A minibinder against a flavodoxin-like domain from Alteromonadaceae

The binder covered a surface made mostly of loops, edged by the beginnings of two helices, on a flavodoxin-like domain-containing protein from Alteromonadaceae. All structures and binding outcomes here were computed, and none was measured experimentally.

Target sequence: MSTRYSIIVGSMLGAAEYVADALAEVIREHNGQAEIHLEPALDDIPKDSVWVVCTSTHGAGDLPDNIQPFATSLENTDLSDISAYIVGLGDSSYDTFCFGAETMEGLLRKGGATLLEKPLHIDVLHHPIPEDEAVNWFRSRIRS

Starting binder, 66 residues: PLPEKVRRRLEEFVREERRMVEEYNDTGGEVLVLQRKEVKKLAEENGAPFKEVVREFLEGIKESRR

The binder's loop after helix 1 ran along target T57 to G59 and Y94. Early in helix 2, binder E30 hydrogen-bonded to target S11, S56 and the backbone from M12 to A15, while the rest of that helix reached target Y18, V124 and P128 to E131. Helix 3 covered target L125, P128 and I129, and its R65 met target D91 and S93. Each variant was made from the best design so far, the parent, and compared with it.

As a result of G28S/E30R/L58V, predicted affinity fell sharply. The variant could not be placed reliably on the target. Binder G28 had made a backbone hydrogen bond with target T57, and L58 had rested against target L125 and P128. Arginine at 30 reversed the charge in a site lined with hydrogen-bond donors, a plausible cause, though not an isolated one.

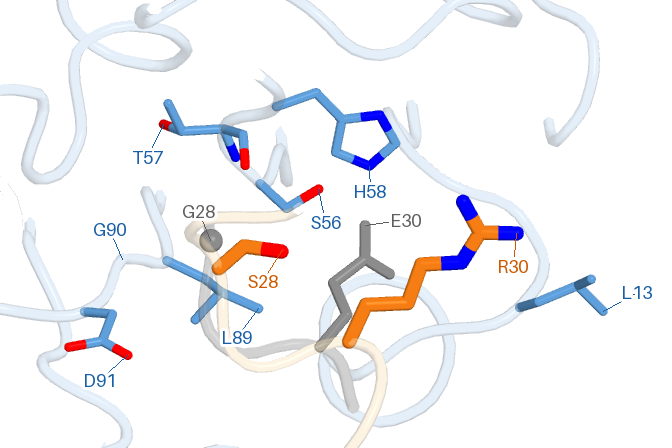
E30R and G28S near target L13, S56 and T57, with old side chains gray, new ones orange and target residues blue. The close-ups each come from a single predicted structure, whose polar contacts are dashed; only those that persist from model to model count as bonds in the text.

The computed verdict on T27A/E30P/F50I/L58F was much weaker binding, again without a dependable pose. Alanine lacks the hydroxyl that binder T27 could offer the backbone of target G59, and proline has no carboxylate to replace that of E30. The helix 3 mutations also reshaped side chains that had touched target L125, P128 and I129.

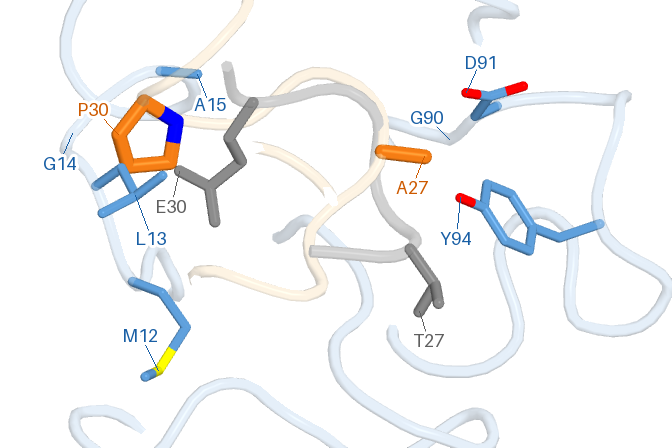
E30P and T27A, laid onto the parent's pose, near target M12 to A15 and Y94.

G28E/L32A/R65G was predicted to leave the binder far less able to bind. No trustworthy complex emerged, even with E30 intact. Glutamate may have crowded the loop beside target T57, while the other mutations removed the side chains that had met target P128 and D91.

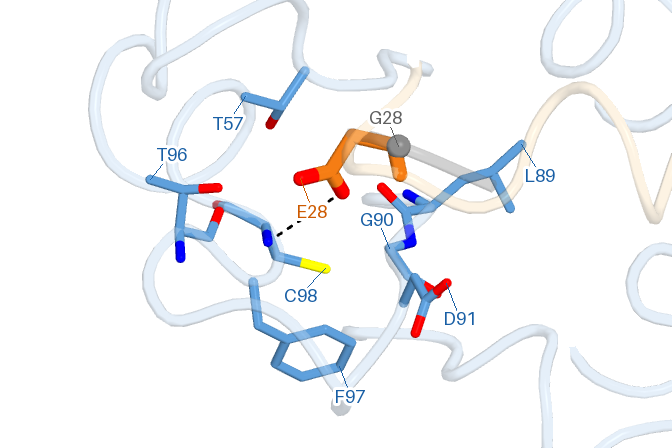
G28E among target T57, L89, G90 and D91.

With E30F/K37T/L58I/K62Y, much of the predicted affinity was lost, and the binding position was uncertain. Phenylalanine cannot accept the hydrogen bonds that E30 did, and threonine probably fell short of target Y18, the partner of binder K37. Binder 58 and 62 had faced the area around target L125.

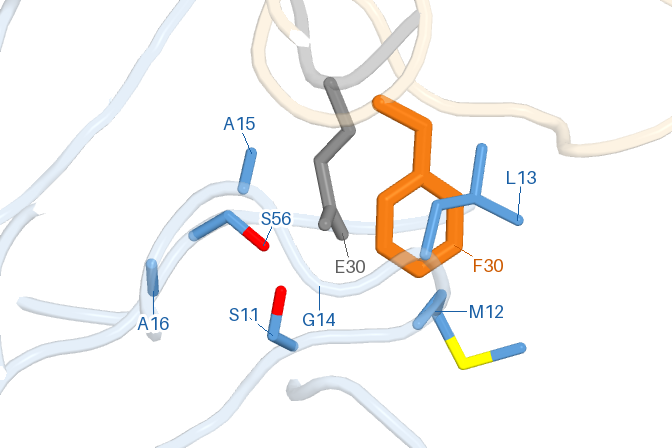
E30F, laid onto the parent's pose, beside target S11 to A16 and S56.

For E30D/K62R/R65H, the prediction was reduced binding. Aspartate kept the bonds to target S11, S56 and the M12 and L13 backbone, but missed G14 and A15, presumably because it is shorter. Binder H65 still bonded to target S93 but lost the salt bridge to D91. A new contact between binder R62 and target L125 did not make up the difference.

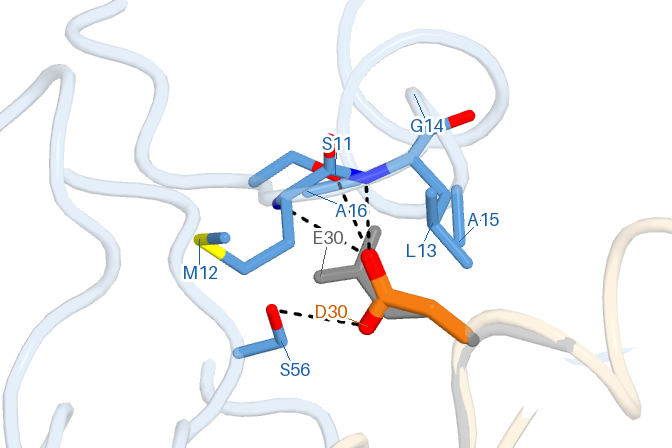
E30D beside target S11 to A16 and S56.

Y24H/R36A/K37R was expected to make the binder better able to bind, and it became the parent. The salt bridge to target E131 passed from binder 36 to R37, which also lay against target Y18, though without the lysine's hydrogen bond. Binder A36 now touched target P128, and H24 kept the tyrosine's contact with target L13. Binder V33 gained target Y18, while L34 and F50 loosened their contacts. One arginine serving both Y18 and E131 may have let helix 2 sit better, but no mutation was tested alone.

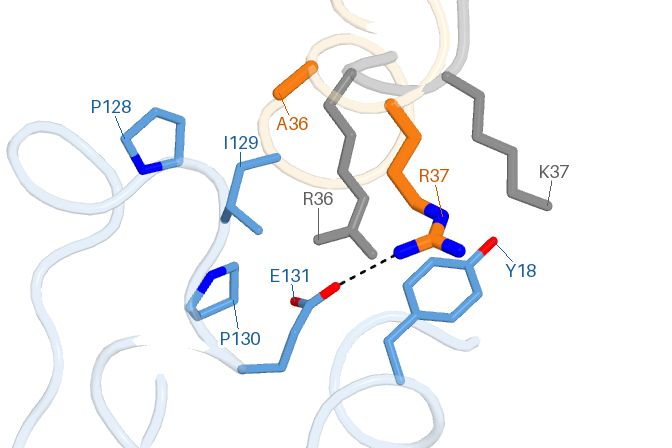
R36A and K37R near target Y18, P128 and E131.

E30K/L32F/K62Q brought a large loss of predicted affinity and no credible pose. Lysine put a positive charge where the target's backbone amides had held a carboxylate. Phenylalanine added bulk where binder L32 had fitted against target V124 and P128, whereas K62 had only grazed the target.

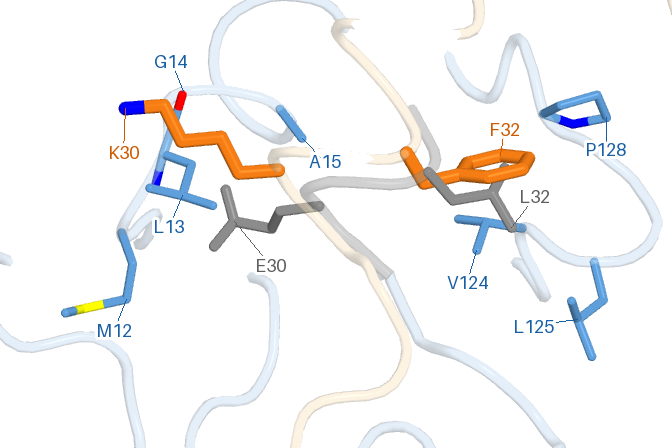
E30K and L32F, laid onto the parent's pose, near target M12 to A15, V124 and P128.

The verdict on E30Q/L58F/K62L/R65S was greatly reduced binding in the model. Glutamine, nearly the same shape as glutamate but neutral, kept the bonds to target S11 and S56 yet lost the G14 and A15 backbone, suggesting that charge matters here. Binder F58 held target P128 but not L125, and neither L62 nor S65 made lasting contact, so the salt bridge to target D91 was gone too.

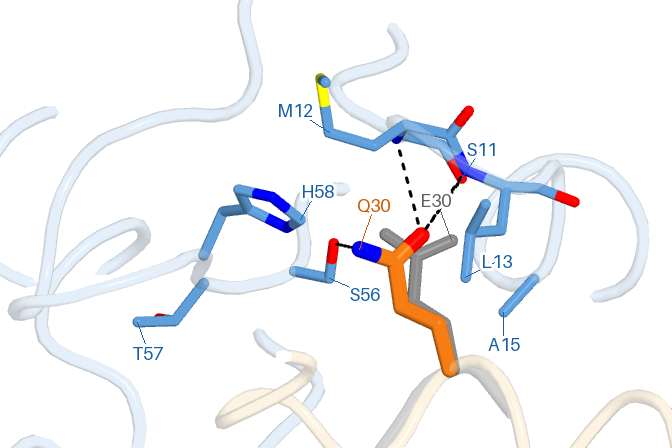
E30Q among target S11, M12, L13, A15 and S56.

E30Q/R37H/L58R was also predicted to bind far less well. This time binder Q30 bonded only to backbone, at target M12, L13 and T57. Binder H37 stayed against target Y18 and reached I129, but reduced the E131 salt bridge to a hydrogen bond. Binder R58 left the nonpolar surface of target L125 and P128 for H126.

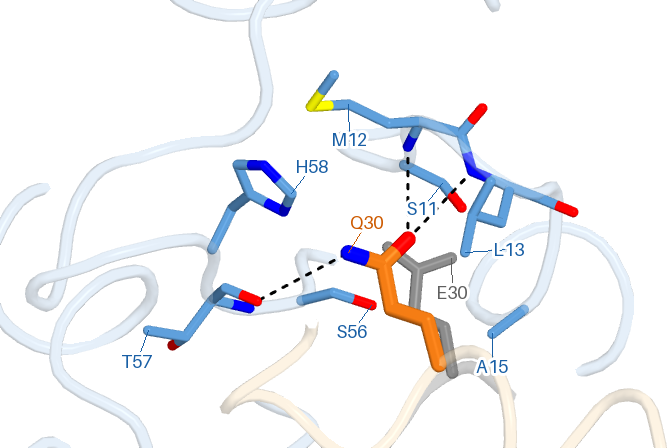
E30Q with target M12, L13, S56 and T57.

After F13Y/T27P/R37H/K40R, predicted affinity was essentially unchanged, and the parent was retained. Binder P27 lost the hydrogen bond to target G59 but nestled against H58, G59 and Y94, while binder N25 gained a bond to target H58. Binder H37 again hydrogen-bonded to target E131, and binder 13 and 40 had little or no contact. Neither the T27 hydroxyl nor the R37 salt bridge seemed indispensable in this combination.

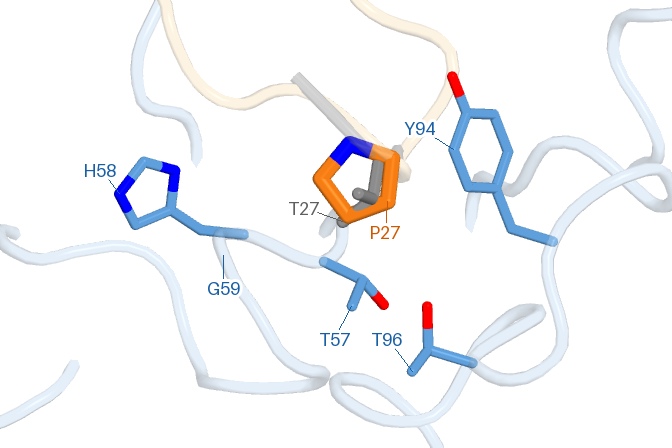
T27P against target H58, G59 and Y94.

The computed verdict on T27Y/G29S/L32N/K62L was a steep drop in binding. Binder Y27 still touched target G59 and Y94 but lost its hydrogen bond. Binder S29 bonded to the target T57 backbone and met L89 and G90, while binder G28 lost its own bond to T57. Binder N32 gave up target P128 and bonded to the V124 backbone, and L62 touched target L125. The new contacts apparently could not offset a disturbed loop and a polar residue at 32.

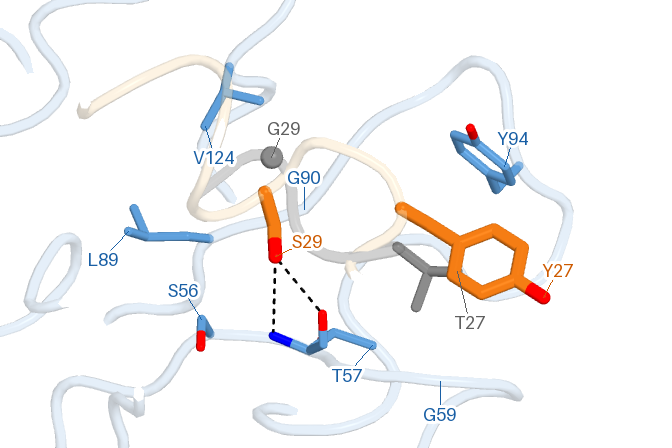
T27Y and G29S near target T57, G59, L89, G90 and Y94.

R37K/A48F/K51E/L58R was predicted to leave the binder less able to bind. Lysine preserved the contacts with target Y18 and E131, and binder 48 and 51 stayed clear of the target. The most visible change was at 58, where arginine traded target L125 for H126 while keeping P128. A long, charged side chain probably suits this nonpolar patch poorly.

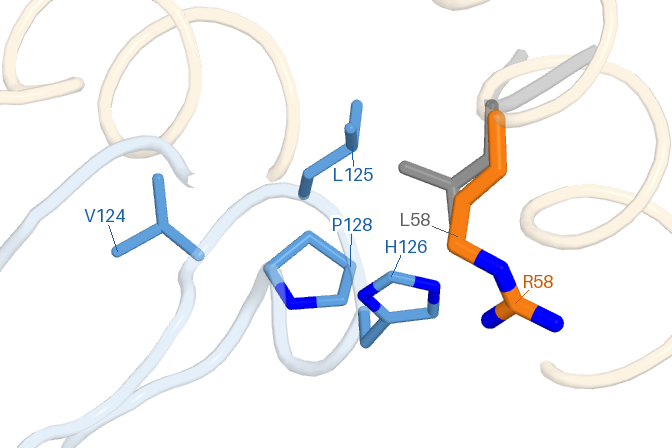
L58R near target L125, H126 and P128.

V21A/E30P/F50L cost a great deal of predicted affinity. Proline touched target M12 and A15 but made none of the glutamate's hydrogen bonds. Binder 21 and 50 lost only glancing contacts with target Y94 and I129, making position 30 the likeliest cause.

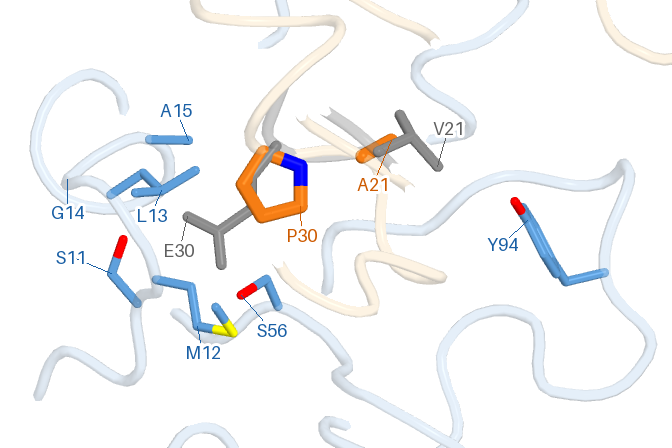
E30P and V21A near target M12, A15, S56 and Y94.

For E30D/L34M/R65N, the model indicated weaker binding. Aspartate again missed the backbone of target G14 and A15. Binder M34 shifted from target Y18 to L13, and N65 merely brushed target S93, with no salt bridge to D91. Both aspartate variants also lost R65, so the two costs could not be separated.

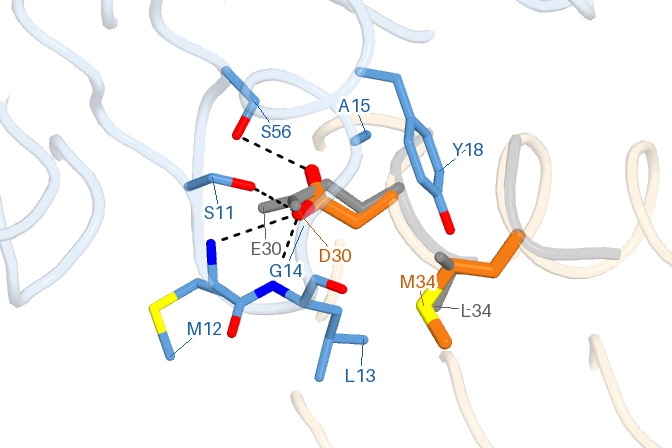
E30D and L34M near target S11 to A15, Y18 and S56.

T27Y/E30V/L58F was expected to bind much less well, and its pose was unresolved. Valine offered nothing to the donors that had surrounded E30. The aromatic rings added bulk where binder T27 had met target G59 and L58 had met target L125 and P128.

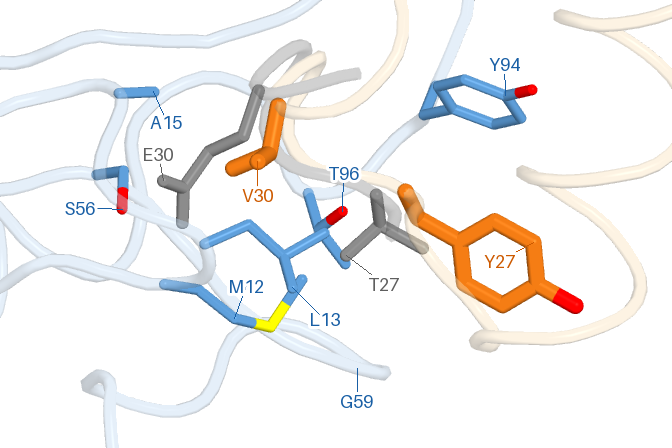
E30V and T27Y near target M12, A15, S56, G59 and Y94.

As a result of N25G/E30Q/A36G, predicted affinity dropped a long way. Glutamine once more failed to bond to target G14 and A15. Binder G25 lost the backbone bond to target G59, and G36 only skimmed target P128. The glycines may also have made the loop and helix 2 more flexible.

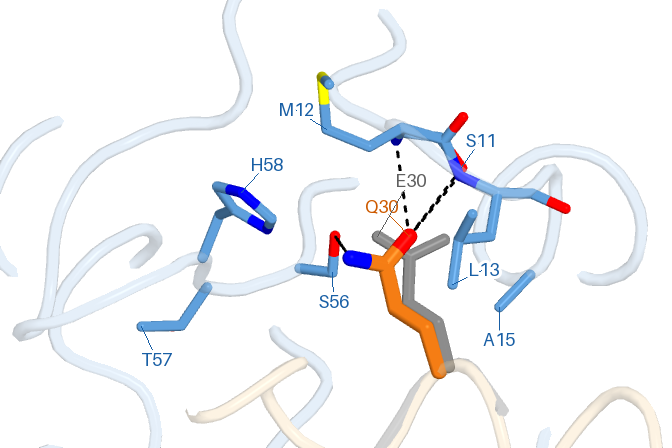
E30Q beside target S11, L13, A15 and S56.

The prediction for E30L/V33K/L34K was severely reduced binding, with no reliable placement. These mutations inverted the local chemistry. Leucine entered the polar site, and lysines replaced binder V33, which had lain among target A15, Y18, V124 and P130, and L34, which had touched target Y18.

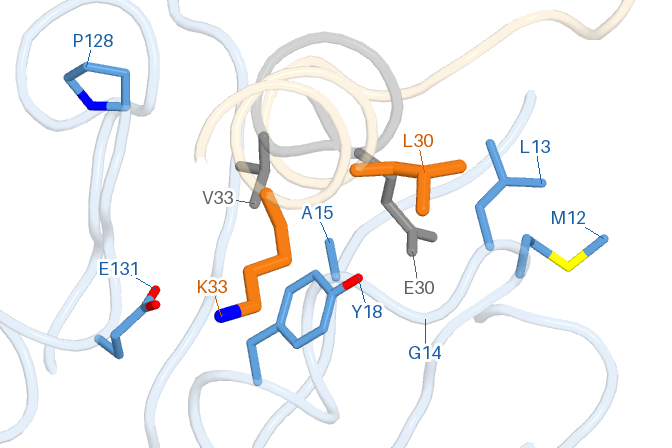
E30L and V33K, laid onto the parent's pose, near target M12 to A15, Y18 and P128.

N25D/V31A/V54I/L58V was predicted to leave the binder better able to bind, and it became the parent. Binder I54 made firm contact with target P128, which valine had only grazed, and the smaller V58 still covered target L125 and P128. Binder D25 kept its backbone bond and lay closer against target G59, while position 31 remained marginal. Binder D26 and F50 gained target L13 and I129, although V33 lost target Y18 and binder E17 came near the like-charged target D91. A snugger helix 3 is one possible explanation. L58V had also been in the first variant, whose loss therefore more likely came from G28S or E30R.

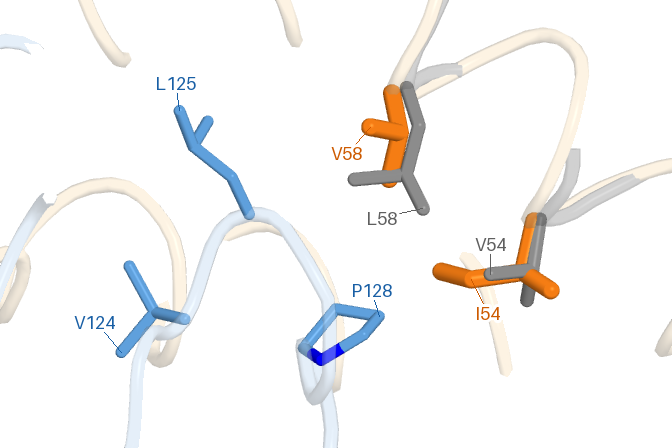
L58V and V54I against target V124, L125 and P128.

With E30W/V33L/A36T/F50K, predicted affinity fell heavily. Tryptophan touched target M12 and A15 and bonded to S56, but the bonds to S11 and the backbone vanished. Binder L33 kept target P130 and gained Y18 at the expense of A15 and V124. Binder T36 still met target P128, whereas K50 lost target I129.

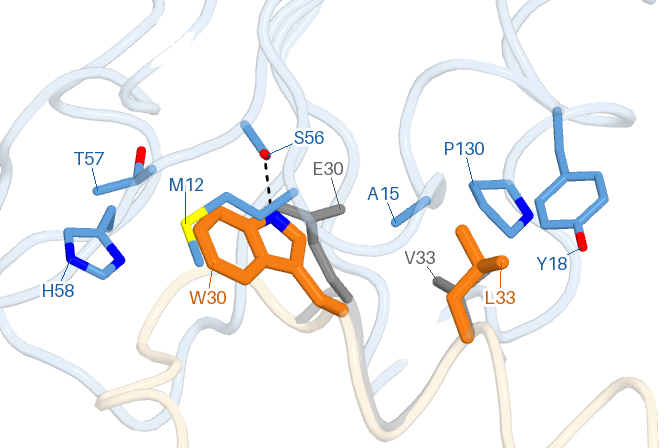
E30W and V33L near target M12, A15, Y18, S56 and P130.

The best design overall combined Y24H/R36A/K37R with N25D/V31A/V54I/L58V. It had a confidently modelled interface and was predicted to bind far better than the start.

Final binder: PLPEKVRRRLEEFVREERRMVEEHDDTGGEALVLQAREVKKLAEENGAPFKEVIREFVEGIKESRR

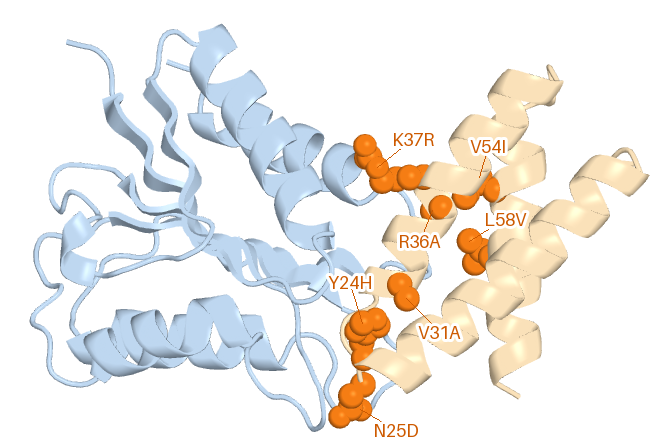
The final complex, with the target pale blue, the binder pale orange and side chains that differ from the start as orange spheres.

Above all, the predictions favored glutamate at binder 30, bonded to target S11, S56 and the M12 to A15 backbone. Flavodoxins typically hold their cofactor's phosphate in this loop, which fits a preference for an anion. Every variant that replaced E30 fared worse, the aspartate ones least so, although each carried other mutations. The predictions also favored leaving binder G28 and G29 alone, with a compact residue at 27 and the loop's backbone bonded to target T57 and G59.

Around that anchor, the favored side chains were nonpolar and of modest size: binder L32, V33, A36, I54 and V58 over target V124, L125, P128 and P130, with L34 against target L13 and A15 and F50 against target I129. At the edges, the best design placed binder R37 by target Y18 and E131, where histidine also seemed tolerable, and R65 by target D91 and S93. The changes to avoid, judging from these combined mutations, were a neutral or positive residue at 30, added side chains at 28 or 29, polar residues at 32 to 34, arginine or phenylalanine at 58, and the loss of R65.